Changes to a nanobody directed at an alpha-glucosidase N-terminal domain-containing protein

Target, alpha-glucosidase N-terminal domain-containing protein: MSLPLRITFENKDYTYSVLTRNIDKDTKEIKISLQGEELTLIQRSTKEWDCPEQTVGDNHGLIKAIGKNIALRYRL

Starting nanobody, numbered sequentially along the chain: QVQLVESGGGVVQAGGSLRLSCAASGSIFRIDDAAWYRQAPGNVRRLVAAILGDDKTTNYEDSVRGRFTISRDNAENTVSLQMNSLKPEDTAIYYCNVDVEDSRTGKDYDSWGQGTQVTVSS

Folding the sequences together gives this model.
């Protein structure tokens, strides 16, 4: 089971879960659950993750911040 | 070549406070994303707190949330970790990790401090 993680972005707290297991430096795709929606983060560069599946709202900034936070947490 | 100067570690009793500091040497280096990690004996180095260069994003390990505060001072090119209500389980070597930019070349570096010991006695 995934563990909930927290991030503060623009002075608001958000909770997300990392669904992908066994994340390491070779991982190129990471699935997360955010606000009830499953999203796939794709590595675009060493420190840049993006989500081509943006279907709800304008969450671009938050998603980029989550990607950086995952990279820091897993030391990617 | 950038060097990080870590300070503020030491021995403190449970319930006490310490403030760790991490400064990039030289005015040509600018700190972007920054984080503190810690490593207890026999364990892997784990993220404690992070503050991104966008000045909008912070994160804390659940065990320190509400007790630790990460901050940055862009004028002093320094990242700090204020540690309050310290517990024996916070005993570890603390490392700052920063992404720095050399303003003359534009090159980015992933730099680590050498580590500072924090010991919390019961």
């Amino acid at each position: 089971m995934s563990l909930p993680l927290r991030i503060t972005f623009e002075n608001k707290d958000y909770t997300y879960s990392v669904l992908t297991r066994n994340i390491d430096k070779d991982t190129k795709e990471i699935k997360i659950s955010l606000q009830g929606e499953e999203l796939t983060l794709i590595q675009r560069s060493t420190k840049e993750w993006d989500c081509p599946e943006q279907t709800v709202g304008d969450n671009h900034g938050l998603i980029k911040a989550i990607g950086k936070n995952i990279a820091l947490r897993y030391r990617l | 070549q950038v060097q990080l100067v870590e300070s503020g570690g030491g021995v403190v009793q449970a319930g006490g406070s310490l403030r760790l500091s991490c400064a990039a040497s030289g005015s040509i280096f600018r700190i972007d994303d920054a984080a503190w990690y810690r490593q207890a004996p026999g364990n892997v180095r784990r993220l404690v707190a992070a503050i991104l260069g966008d000045d909008k994003t912070t994160n804390y390990e659940d065990s320190v949330r509400g007790r630790f505060t990460i901050s940055r001072d862009n004028a002093e090119n320094t990242v700090s970790l204020q540690m309050n209500s310290l517990k024996p389980e916070d005993t570890a070597i603390y490392y700052c990790n920063v992404d720095v930019e050399d303003s003359r070349t534009g090159k980015d570096y992933d730099s680590w401090g050498q580590g500072t010991q924090v010991t919390v006695s019961s």

None of these binders was made or tested, and all structures and effects on binding are predictions.

Design 1. The starting nanobody, the first template, was changed from D to Q at position 33, L to T at position 52 and N to R at position 59. Predicted affinity decreased sharply. In the template, D33 in CDR1 formed a salt bridge with target K68, while in CDR2 L52 packed against target A65 and K68 and N59 hydrogen-bonded to target N69. The variant had no reliable pose, but losing a charge pair and adding a positive charge near this basic helix may both have hurt.

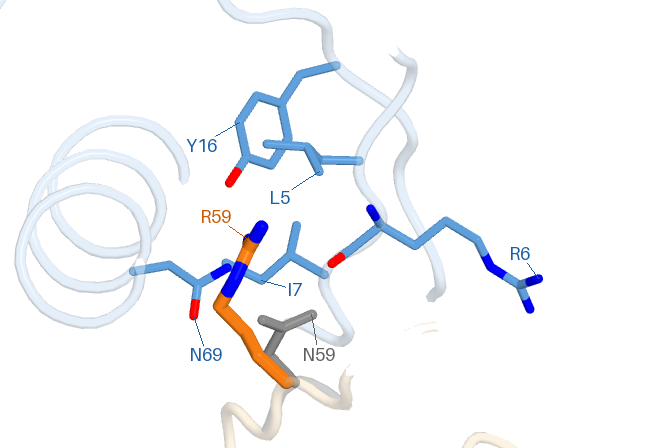
N to R at position 59, overlaid on the template's pose near target R6, I7 and N69, with the old side chain gray, the new one orange and target residues blue. Each close-up shows one of several predicted models, with close polar atoms joined by dashes; some don't hold up in repeat predictions, and the text doesn't count them.

Design 2. Changing A to T at position 50 and L to Y at position 52 was predicted to weaken binding greatly. Both sites in CDR2 faced the target helix, where A50 had only grazed L72. The model could not place the variant with confidence. Larger side chains at both sites may have crowded the helix.

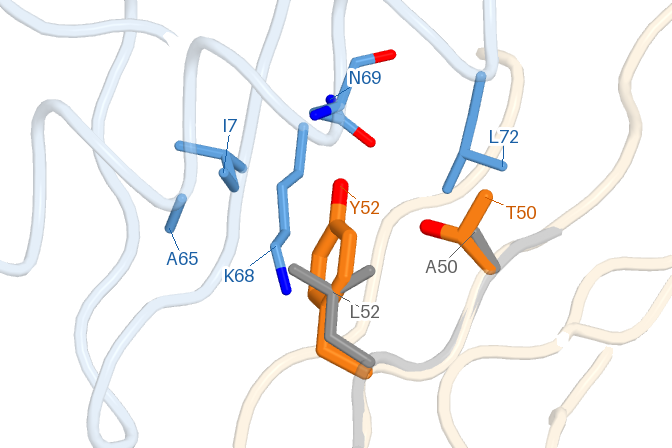
L to Y at position 52 and A to T at position 50, overlaid on the template's pose beside target A65, K68 and L72.

Design 3. With A to I at position 35, L to M at position 52 and T to G at position 57, the nanobody was far less likely to bind, by the model. No dependable pose emerged. A35 in CDR1 had lightly touched target L72, and T57 in CDR2 had packed against target I7 and A65. Glycine has no side chain to supply that packing, though its effect was not isolated.

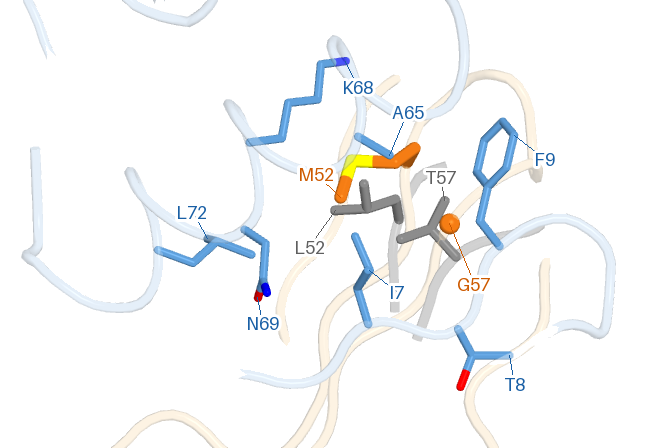
L to M at position 52 and T to G at position 57, with target I7, F9, A65 and K68.

Design 4. CDR2 was changed from D to G at position 55, T to Y at position 58 and N to S at position 59. Predicted affinity increased, and this became the template. Y58 kept the backbone hydrogen bond to T8 on the target strand and added packing against it. The smaller S59 still hydrogen-bonded to target N69, while position 55 had no stable contact before or after. Binder R65 gained a salt bridge with target D13, and binder K56 lost its packing on target F9. The added aromatic surface plausibly contributed.

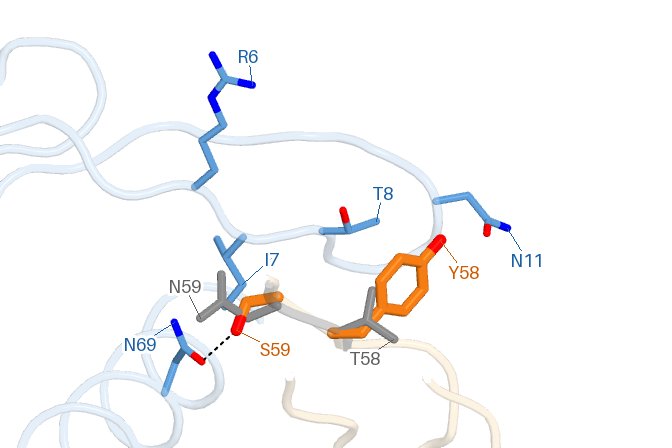
N to S at position 59 and T to Y at position 58, with target I7, T8 and N69.

Design 5. The changes K to P at position 56, Y to D at position 58 and D to E at position 110 were predicted to weaken binding severely. The pose became uncertain. K56 and Y58 had paired through their backbones with target E10 and T8, whereas D110 in CDR3 had no lasting contact. Proline lacks a backbone NH and aspartate is a poor strand former, so either could have disrupted the pairing.

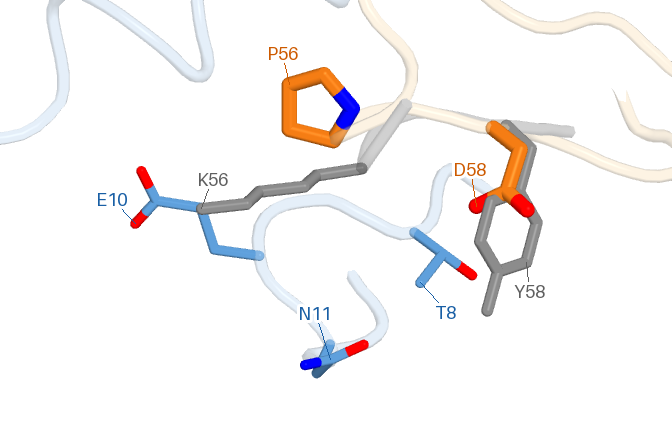
K to P at position 56 and Y to D at position 58, with target T8, E10 and N11.

Design 6. Predicted affinity fell steeply with K to V at position 56, T to E at position 57 and D to E at position 110. No reliable pose was found. K56 had packed against target E10, and T57 against target I7 and A65. A carboxylate may have been unsuitable beside those nonpolar residues.

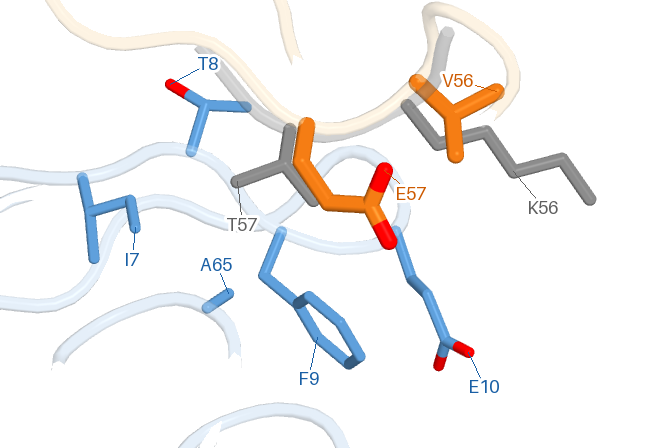
T to E at position 57 and K to V at position 56, with target I7, E10 and A65.

Design 7. Changing D to W at position 33 and K to N at position 56 was predicted to strengthen binding, and both changes entered the template. W33 traded the salt bridge with target K68 for packing on target L72, a nonpolar surface suited to an indole ring. N56 kept the backbone bond to target E10, formed another to N11 and packed against N11. Binder R45 gained packing on target R75, while binder T57 lost it on target A65. Either change, or both, could have supplied the gain.

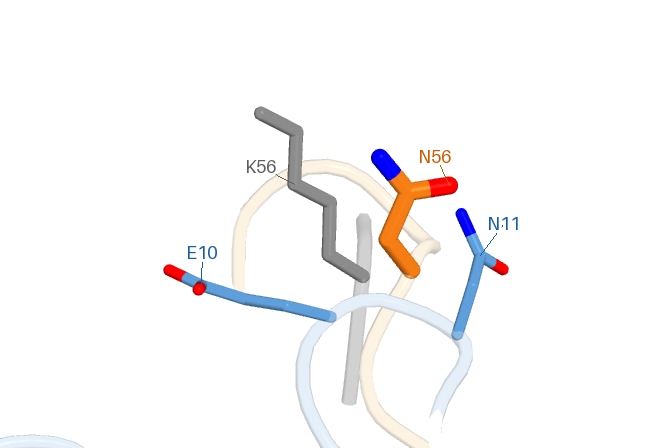
K to N at position 56, with target E10 and N11.

Design 8. Reverting N to K at position 56 and Y to T at position 58 made binding less likely, by the model. K56 lost the backbone bonds to target E10 and N11 and only brushed target T8. T58 kept its backbone bond to T8 but lacked the ring's packing. A new salt bridge between binder D110 and target K47 apparently did not compensate.

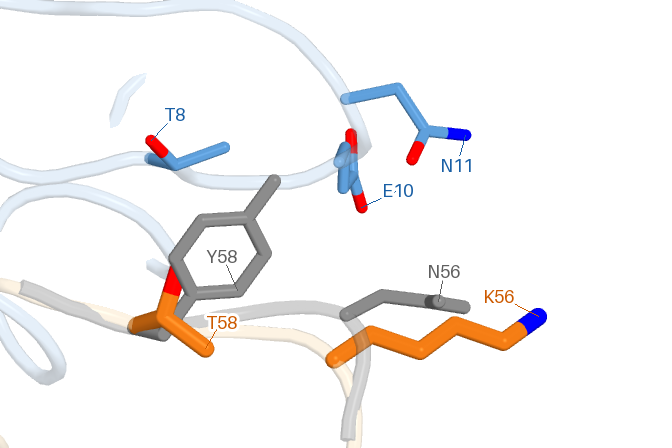
N to K at position 56 and Y to T at position 58, with target T8, E10 and N11.

Design 9. Next came D to Y at position 32, S to H at position 59 and Y to K at position 109. Predicted affinity decreased greatly, and the variant could not be placed reliably. D32 in CDR1 had been near target K68, and Y109 in CDR3 near target K47, so both changes made the charge less suitable for lysine neighbors. Histidine may also have fitted poorly where S59 had met target I7 and N69.

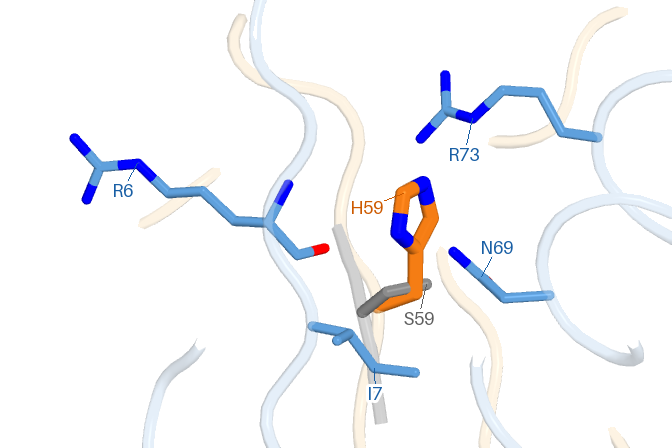
S to H at position 59, overlaid on the template's pose near target I7 and N69.

Design 10. A variant with W to D at position 33, S to N at position 59 and D to S at position 108 was much less likely to bind, by the model. D33 regained the salt bridge with target K68 but gave up target L72. N59 packed against target N69 without serine's hydrogen bond, and S108 in CDR3 lost a faint contact with target K47. Binder N56 let go of target N11, and binder R45 lost packing on target R75. Although binder D110 paired with target K47, salt bridges seemed a poor exchange for the lost fit.

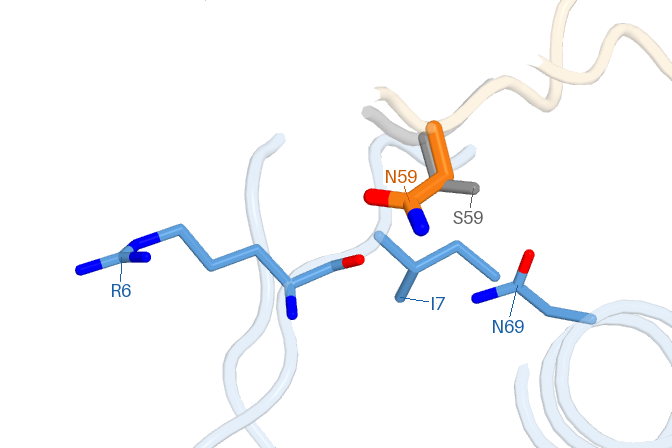
S to N at position 59, with target R6, I7 and N69.

Design 11. Changing F to S at position 29 and Y to E at position 109 left predicted affinity about the same, and the template was retained. Position 29 in CDR1 had no stable contact with either side chain. Y109 had only skimmed target K47, and E109 formed no lasting salt bridge with it.

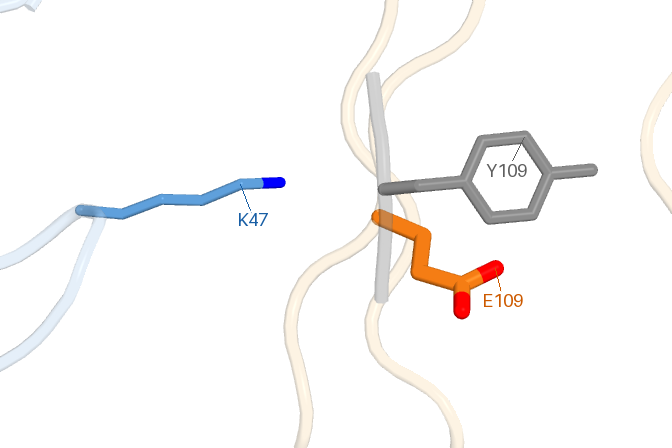
Y to E at position 109, with target K47.

Design 12. Together, W to Y at position 33, Y to L at position 58 and S to W at position 59 were predicted to weaken binding greatly. The model settled on no trustworthy pose. The side chains packing on target L72 and T8 had both been replaced, and a bulky ring stood in for the serine beside target N69, so the cause could not be singled out.

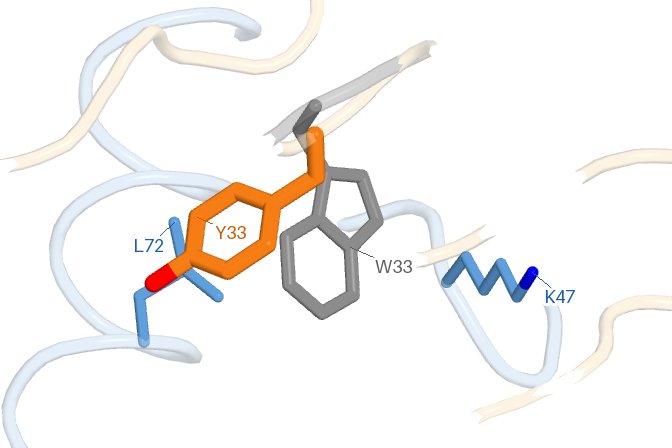
W to Y at position 33, overlaid on the template's pose near target K47 and L72.

Design 13. With W to V at position 33 and T to M at position 57, predicted affinity dropped sharply. V33 still packed on target L72, though with a smaller side chain. M57 kept threonine's packing on target I7 and F9 and reached A65 and N69, but lost the hydrogen bond to the backbone of target E10. Binder N56 also lost its hold on target N11. Threonine's hydroxyl may have mattered more than extra packing.

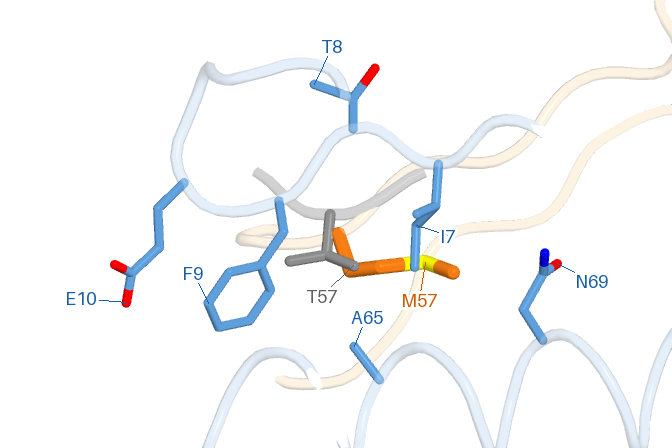
T to M at position 57, with target I7, F9, E10, A65 and N69.

Design 14. Changing W to M at position 33, Y to H at position 58 and S to W at position 59 made binding far less likely, by the model. M33 still packed on target L72, and H58 kept the contacts with target T8 while adding a hydrogen bond. W59 packed on target I7 and N69 and hydrogen-bonded to N69 and the backbone of target R6. These contacts did not explain the loss.

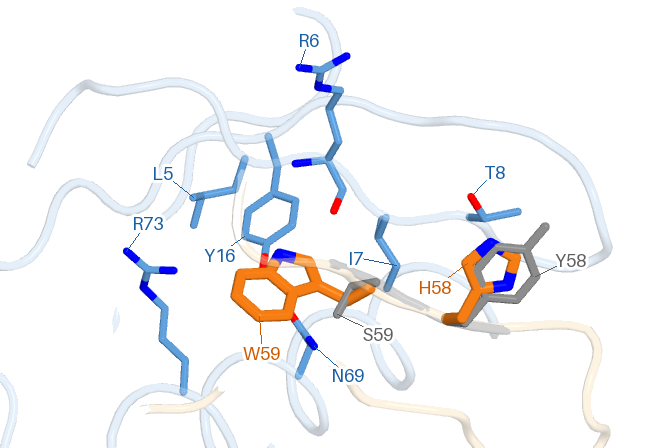
S to W at position 59 and Y to H at position 58, with target R6, I7, T8 and N69.

Design 15. The pair T to V at position 57 and Y to L at position 58 was predicted to weaken binding. Valine resembles threonine without its hydroxyl, and V57 lost both the bond to target E10 and the packing on I7 and F9. L58 kept the backbone bond to target T8 but packed on the helix at A65, K68 and N69. Binder N56 lost its bonds to target E10 and N11, suggesting that CDR2 had shifted along the target.

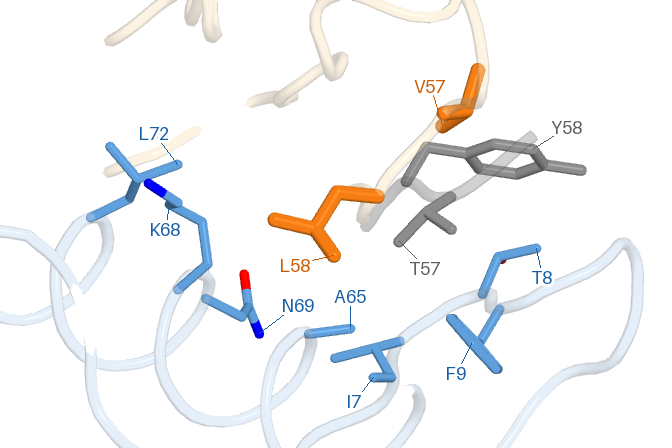
Y to L at position 58 and T to V at position 57, with target T8, A65, K68 and N69.

Design 16. The changes were L to M at position 52, D to L at position 102 and D to S at position 108. Predicted affinity increased, and the variant became the template. M52 packed against target K68, where L52 had rested on target A65. Neither new CDR3 residue made a stable contact, and binder N56 lost packing on target N11. Flexible methionine may have suited the lysine's aliphatic stem, but it had also been present in design 3, and the contacts did not establish which change helped.

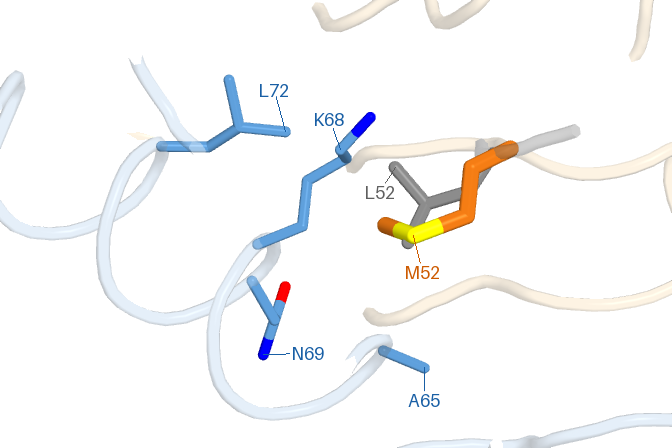
L to M at position 52, with target A65, K68, N69 and L72.

Design 17. Changing N to S at position 56 and T to D at position 57 was predicted to weaken binding drastically. No convincing pose remained. N56 had bonded to the backbone of target E10 and N11, and T57 had packed on target F9 and bonded to the E10 backbone. A negative charge beside a phenyl ring and a glutamate was probably unfavorable.

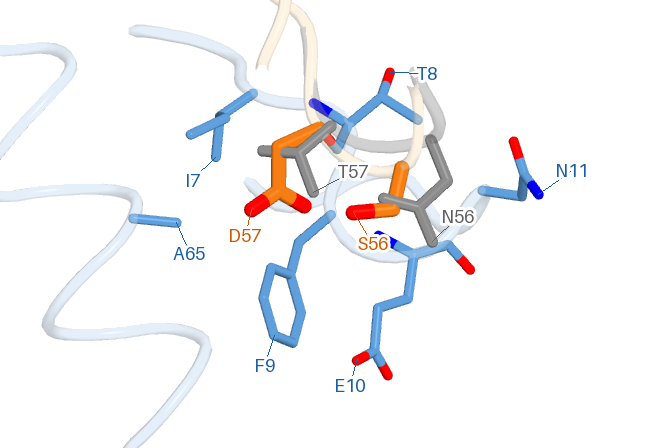
T to D at position 57 and N to S at position 56, overlaid on the template's pose near target F9, E10 and N11.

Design 18. Predicted affinity decreased with N to K at position 56 and Y to L at position 58. K56 gave up the backbone bonds and only brushed target T8 through N11, while L58 kept its backbone bond to T8 without the packing. Binder T57 gained packing on target I7 but lost its bond to E10, and binder S59 lost packing on I7. As in design 8, CDR2 appeared to sit less snugly.

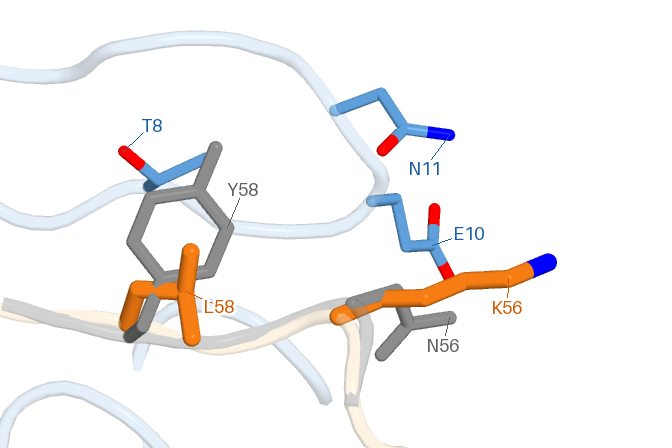
N to K at position 56 and Y to L at position 58, with target T8, E10 and N11.

Design 19. With N to T at position 56, S to P at position 59 and D to Y at position 110, the nanobody was far less likely to bind, by the model. Its pose was unresolved. Proline could not replace serine's hydrogen bond to target N69 and may have distorted the CDR2 strand. The variant also lacked the asparagine beside target E10 and N11 and the negative charge near target K47.

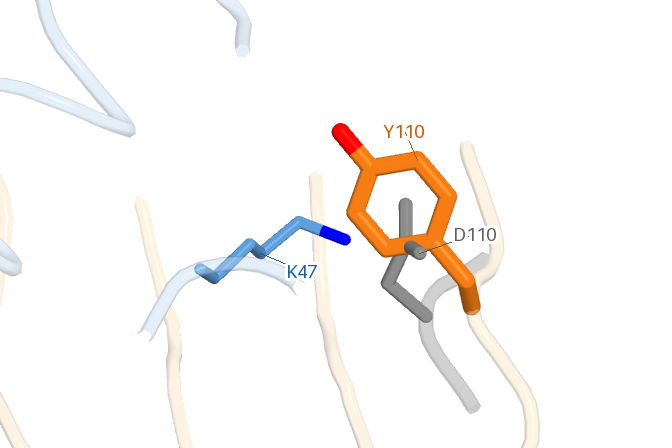
D to Y at position 110, overlaid on the template's pose near target K47.

Design 16 was the best overall, with a confidently modelled interface and a predicted affinity far above the start. It carried W33, M52, G55, N56, Y58, S59, L102 and S108.

Final sequence: QVQLVESGGGVVQAGGSLRLSCAASGSIFRIDWAAWYRQAPGNVRRLVAAIMGDGNTYSYEDSVRGRFTISRDNAENTVSLQMNSLKPEDTAIYYCNVDVELSRTGKSYDSWGQGTQVTVSS

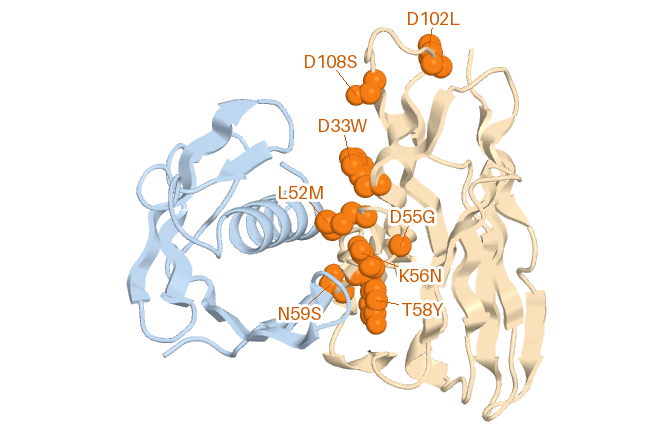
The final complex, with the target pale blue, the binder pale orange and side chains that differ from the start as orange spheres.

The predictions favored a CDR2 that paired with the target strand and the loop after it. Binder N56 bonded to the backbone of target E10 and N11, and T57 offered packing for F9 and a hydroxyl for the E10 backbone. Binder Y58 paired with and covered target T8, and the small, polar S59 met target I7 and N69.

Against the target helix, the model favored large nonpolar side chains: binder W33 on target K47, K68 and L72, and binder M52 on K68, with binder D32 supplying a salt bridge to K68. The unchanged framework completed the interface. Binder Y37 bonded to the backbone of target L72, L47 packed on target L72 and R73, and Y37, R45 and W112 packed on target R75. Binder R65 rested on target R6, though it and R45 each faced a like charge.

Every variant that replaced T57, or changed W33, N56, Y58 or S59 once in place, had lower predicted affinity. The predictions argued against proline in this stretch of CDR2, acidic residues at 57 or 58, and bulky residues at 59, while positions 29 and 109 tolerated the changes in design 11. Because changes always came in groups, these preferences remained inferences.